# Minibinder mutations against Bacillus anthracis small, acid-soluble spore protein I

The target is small, acid-soluble spore protein I from Bacillus anthracis.

Target sequence: MSFNLRGAVLANVSGNTQDQLQETIVDAIQSGEEKMLPGLGVLFEVIWKNADENEKHEMLETLEQGLKK

Starting minibinder sequence: SNPEARERRFLLFELISYLFILEELVEIEDSEEIREAIEKLERAVAKALKNSDNERLAELVAEYGELIDEIIRRIKAQ

Structure prediction before any mutation:
Amino acid sequence: MSFNLRGAVLANVSGNTQDQLQETIVDAIQSGEEKMLPGLGVLFEVIWKNADENEKHEMLETLEQGLKK
Amino acid sequence: SNPEARERRFLLFELISYLFILEELVEIEDSEEIREAIEKLERAVAKALKNSDNERLAELVAEYGELIDEIIRRIKAQ
């Protein structure tokens, strides 16, 4: 069976609390390493897939405003 | 939170991100070197998700980070 990259990212953070998830996200961002971006993409994919219409709207507003800065 | 557990999660996160990169690189330069690296790193990550120590993970991060950099330099030189 082929290795599941998305599944590996999720397995690494499975059962994590919000504080632990925040640690991983902040550590990856603060590393400054572009090599960390694929893993962050997987986490965003989970957030997006589980968000309702209002939550998606809020995420897009934040993203749009961040891009204008 | 536990500093050792935090470090392990970060190192694994980094190694798994390296696999994404290697999968893209093999599409650009389809070599046995890259295919073997993917297979070895996949096995190492699968094992480490169950149990591994941070010293071993840090060694893998250094090894594969350097490998990715070398491959990118090689591709750019073409």

All structures and effects on binding described here are computed predictions, not measurements.

1. E7L + R43K changes the binder's E7 in helix 1 and R43 in helix 2, neither of which is in regular contact with the target. The mutant is predicted to bind more tightly than the starting design and becomes the current lead. The new side chains make no lasting contact either, so the interface does not explain the gain, and neither mutation can be credited alone.

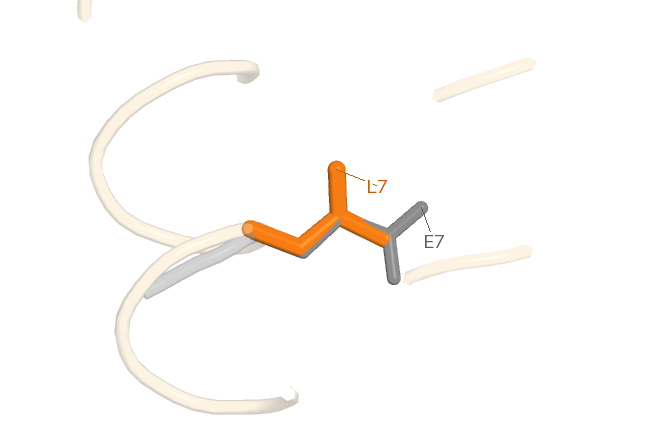
E7L, with the old side chain in gray and the new one in orange; target residues, blue in other close-ups, are too distant to be drawn. Here and below, any dashes link polar atoms that lie close in one sampled model; only those that persist from model to model count as bonds in the text.

2. F13Y + I68E alters F13 in helix 1, which nestles among target V9, T24, A28, M36, G39, L40 and L43, and I68 in helix 3, which touches target K35. The pair is computed to be highly unfavorable and is dropped. The binder cannot be reliably placed on the target. A tyrosine hydroxyl may be costly to bury in this largely nonpolar pocket, although I68E could share the blame.

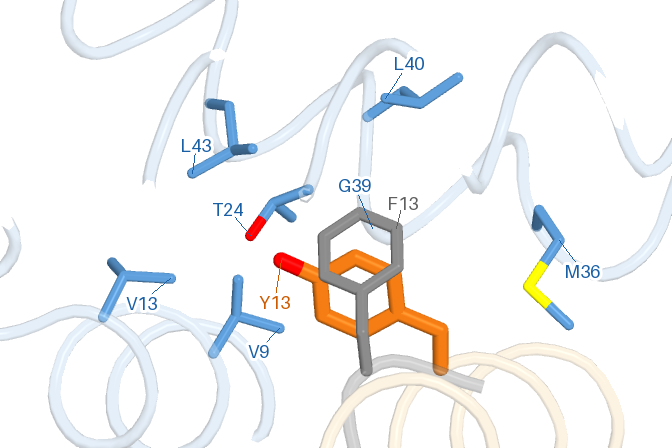
F13Y among target V9, T24, M36, G39, L40 and L43.

3. L19I + F20T replaces neighbors in helix 1: L19 lies against target F3 and L5, and F20 against target L5, P38 and V42. This is a far poorer predicted binder, and the current lead stands. No dependable bound arrangement emerges. Small, polar threonine probably covers the hydrophobic patch badly, and both new residues are beta-branched, which tends to destabilize a helix.

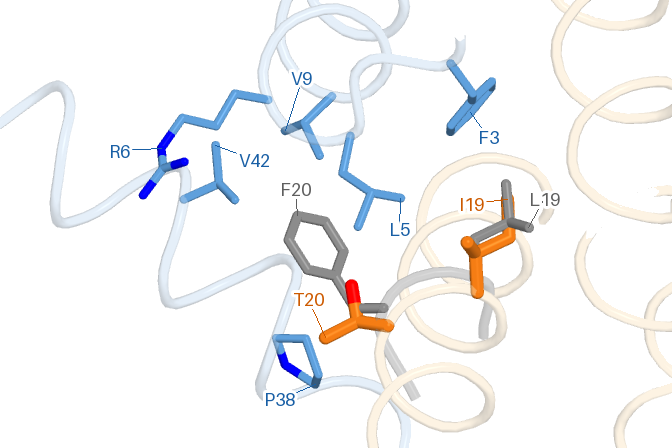
L19I + F20T with target F3, L5, V9, P38 and V42.

4. E23R reverses the charge of the binder's E23, a helix 1 residue that only grazes target L5. Predicted binding is essentially unchanged, so the mutant is not adopted. The arginine reaches target M1 and L5 and hydrogen-bonds to the backbone of target F3, while binder E14 ends up near the like-charged target E33. That repulsion may offset the new contacts, or contacts at the end of the target chain may be worth little.

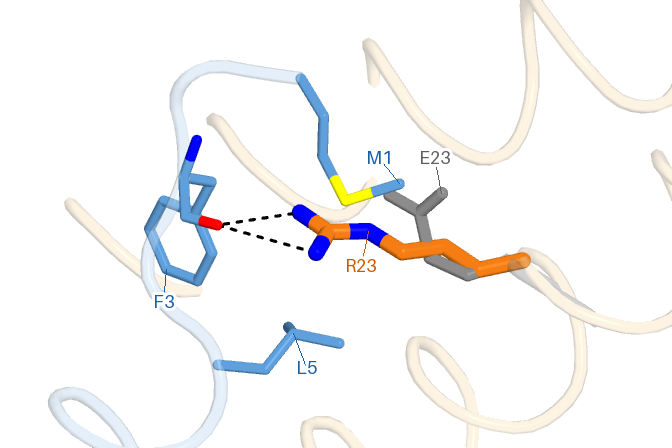
Binder E23R beside target M1, F3 and L5.

5. I21V removes one carbon from a helix 1 side chain that rests on target K35. It underperforms in silico and is set aside. Valine still touches K35, and binder Y18 gains a hydrogen bond to target E33, but binder E14 also nears that acid. Binder S1 loses its hydrogen bond to target E23, and binder S17 its contact with target P38. Isoleucine's extra bulk may help seat the helix.

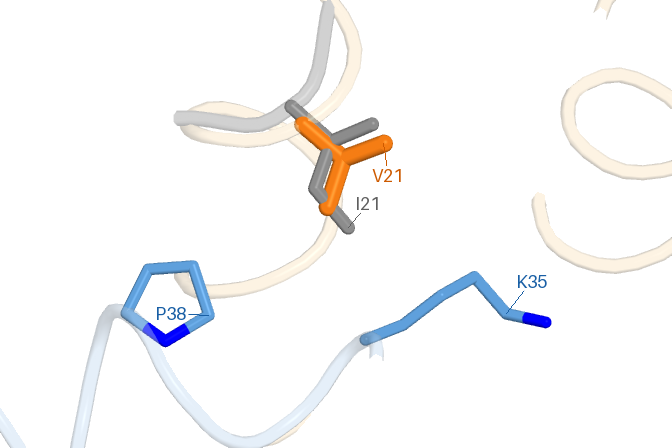
I21V next to target K35 and P38.

6. L19R + E42K puts positive charges at L19, which contacts target F3 and L5, and at E42 in helix 2, which also contacts F3. The combination is predicted to be harmless but no improvement, and the current lead is retained. R19 keeps only the F3 contact, K42 has no consistent partner, and binder Y18 gains a hydrogen bond to target E33. The aliphatic stem of arginine plausibly stands in for part of the leucine.

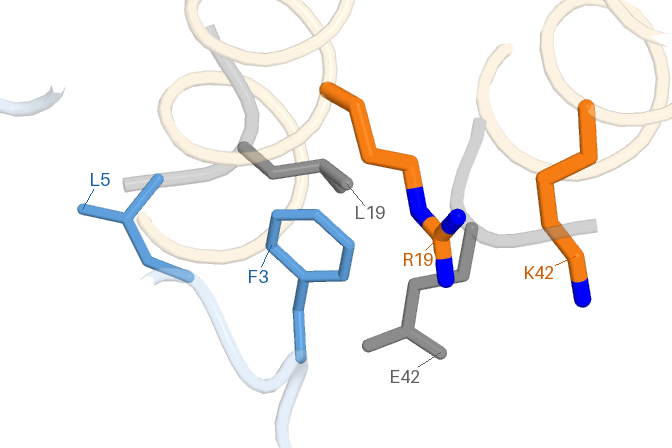
L19R + E42K near target F3 and L5.

7. F10V + E14T shortens two helix 1 residues: F10, which touches target D27, S31 and M36, and E14, which touches M36. In silico the mutant performs about as well as the current lead, and it is not kept. V10 retains D27 alone, T14 stays on M36, and binder S17 gains a hydrogen bond to the M36 backbone. The ring at position 10 appears dispensable, at least in this pairing.

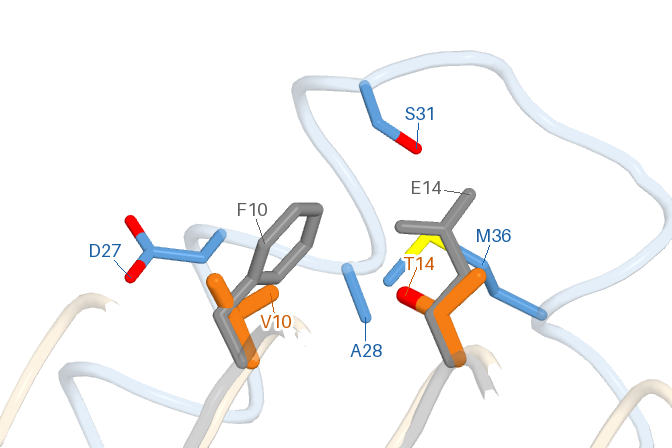
F10V + E14T with target D27, A28, S31 and M36.

8. F20E swaps the ring lying on target L5, P38 and V42 for an acidic side chain. The mutant is predicted to bind much more weakly and is discarded. Its position on the target is too uncertain to assign contacts. Because the mutation stands alone, the loss traces to position 20, where a carboxylate would presumably have to shed water to face a nonpolar surface.

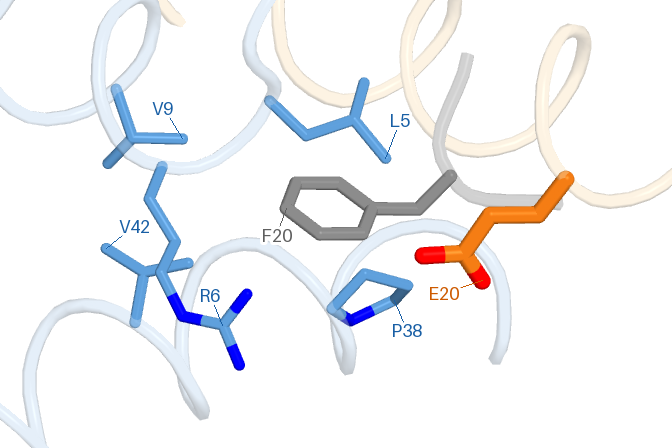
F20E alongside target L5, R6, V9, P38 and V42.

9. E23R + I68V changes the binder's E23, in marginal contact with target L5, and I68, which leans on target K35. The pair outperforms the current lead in silico, and both mutations are carried forward. R23 again meets target M1 and L5 and bonds to the F3 backbone. V68 has no persistent contact in this structure, while binder E14 forms a salt bridge with target K35. Since E23R alone is neutral, the gain seems to need I68V, either by itself or with the arginine; the smaller residue may leave K35 freer to reposition.

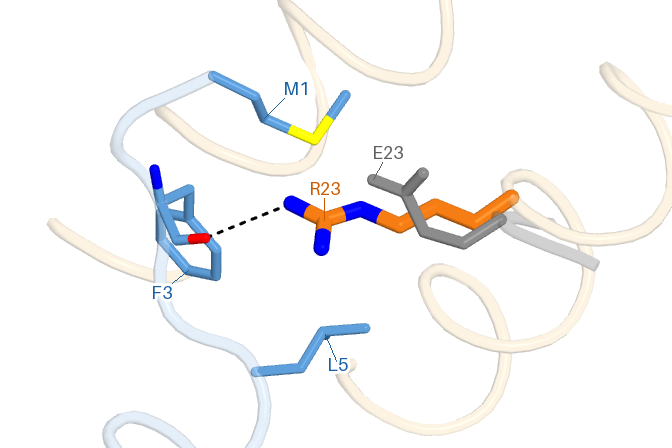
Binder E23R with target M1, F3 and L5.

10. L19I + F20E acts on L19, which sits against target F3 and L5, and F20, which now touches target L5, V9 and P38. The change is predicted to be very harmful and is rejected. I19 holds on to F3 only and E20 to L5 only, and binder F13 shifts within its pocket. As in mutant 8, putting a charge in place of the ring is probably enough to explain the loss.

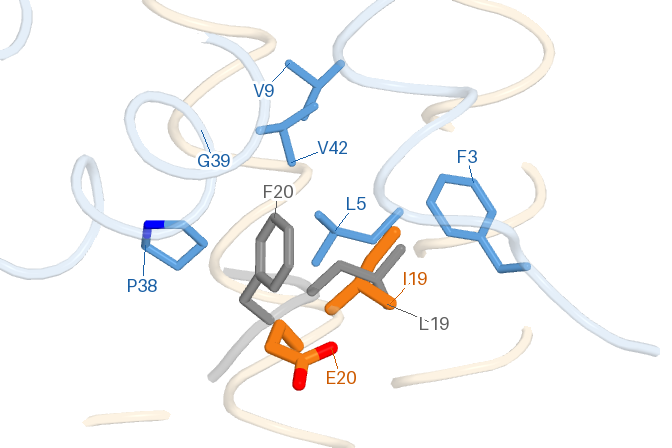
L19I + F20E with target F3, L5, V9, P38 and V42.

11. S17N enlarges a helix 1 serine that, in the current lead, touches target K35 and hydrogen-bonds to its backbone. The mutation is computed to be favorable and joins the current lead. Asparagine lies against target K35 and M36 and bonds to the backbone of target G39. Elsewhere, binder F20 regains target V42, and binder D69 makes a salt bridge with K35. The longer amide likely reaches the backbone while filling the space better than serine.

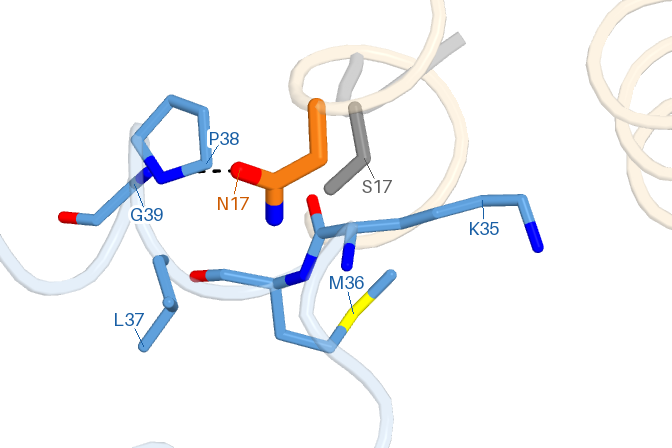
S17N beside target K35, M36, L37, P38 and G39.

12. N17D + R23E introduces acids at binder N17, which bonds to the target G39 backbone, and binder R23, which bonds to the target F3 backbone and touches F3 and L5. The result is a poorer predicted binder, so neither is kept. D17 preserves the asparagine's contacts, whereas the glutamate merely brushes L5. Lost arginine contacts may matter, but that exchange makes little difference in mutant 4, so partly burying a charge at position 17 is also a plausible cost.

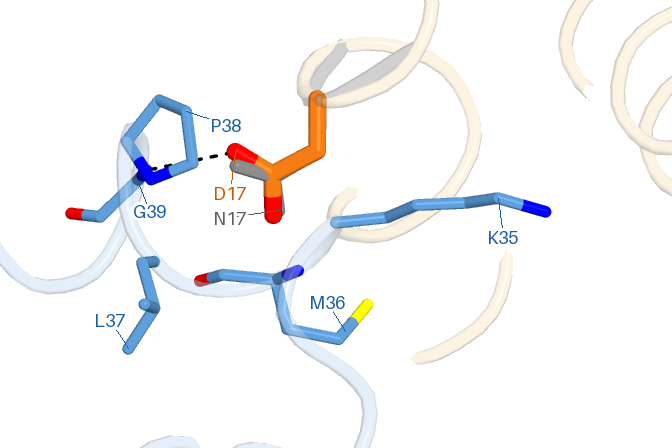
N17D with target K35, M36, P38 and G39.

13. R23V + L49F replaces binder R23, on target F3 and L5, and L49 in helix 2, on target A8, A11 and N12. The computed effect is roughly neutral, leaving the current lead in place. V23 touches target M1 and L5 without the backbone hydrogen bond, and F49 has the same partners as leucine. This suggests that the bond is not essential and that position 49 has room for a ring, though opposing effects could cancel.

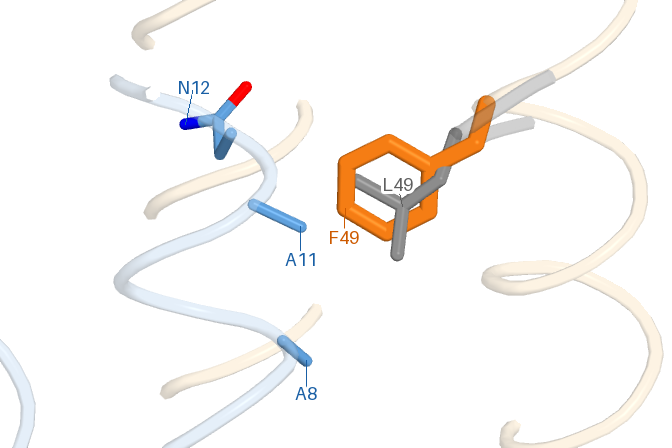
L49F next to target A8, A11 and N12.

14. R9Q + N17M alters two polar sites in helix 1. R9 forms a salt bridge with target E23, touches target Q20 and has a backbone hydrogen bond with target N12; N17 contacts target K35, M36 and G39. Far weaker binding is predicted, and the mutant is dropped. No trustworthy complex is obtained. Glutamine lacks the charge for a salt bridge and methionine lacks the amide's hydrogen bonding, so either or both may be responsible.

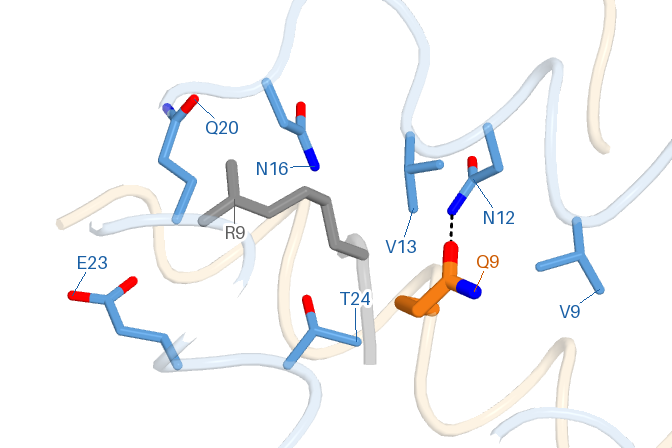
R9Q among target N12, N16, Q20, E23 and T24.

15. N17Y + F20V changes N17, bonded to the target G39 backbone, and F20, which covers target L5, P38 and V42. The mutant underperforms by a wide margin in silico and is not retained. Y17 touches target E34, K35 and P38 but loses the G39 bond, and V20 reaches only P38. Tyrosine is probably too large for its site and valine too small, although their effects cannot be separated.

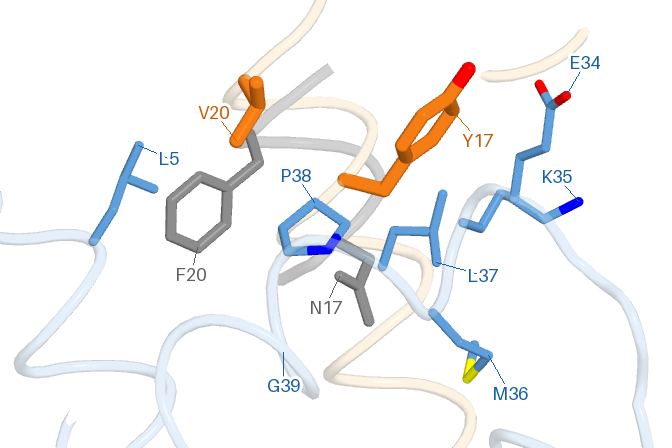
N17Y + F20V with target L5, E34, K35, P38 and G39.

The best design overall is mutant 11, which carries E7L + S17N + E23R + R43K + I68V. It is predicted to bind far more tightly than the starting design, and its interface is modelled with confidence.

Final sequence: SNPEARLRRFLLFELINYLFILRELVEIEDSEEIREAIEKLEKAVAKALKNSDNERLAELVAEYGELVDEIIRRIKAQ

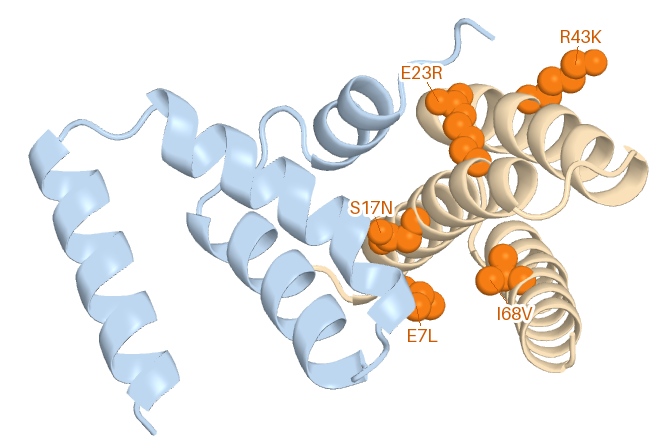
The final complex, with the target in pale blue, the binder in pale orange and side chains that differ from the start as orange spheres.

Against this target, the predictions favor an interface carried by binder helix 1. The clearest preferences are phenylalanine at position 20, over target L5, P38 and V42; a compact, neutral hydrogen-bonding asparagine at 17, facing the target G39 backbone; and isoleucine rather than valine at 21, against target K35. They also favor keeping binder F13 in its nonpolar pocket and binder R9 paired with target E23, though both are tested only in double mutants.

Around this core, the predictions favor binder V68 together with R23, and L7 together with K43 away from the contact surface. Binder positions 10, 14, 19, 23, 42 and 49 each accept some substitution with little net predicted change. The mutation most clearly to avoid is an acid at position 20. On the less direct evidence of paired mutations, the predictions also disfavor small residues at 20, acidic or bulky ones at 17, tyrosine at 13 and loss of the positive charge at 9.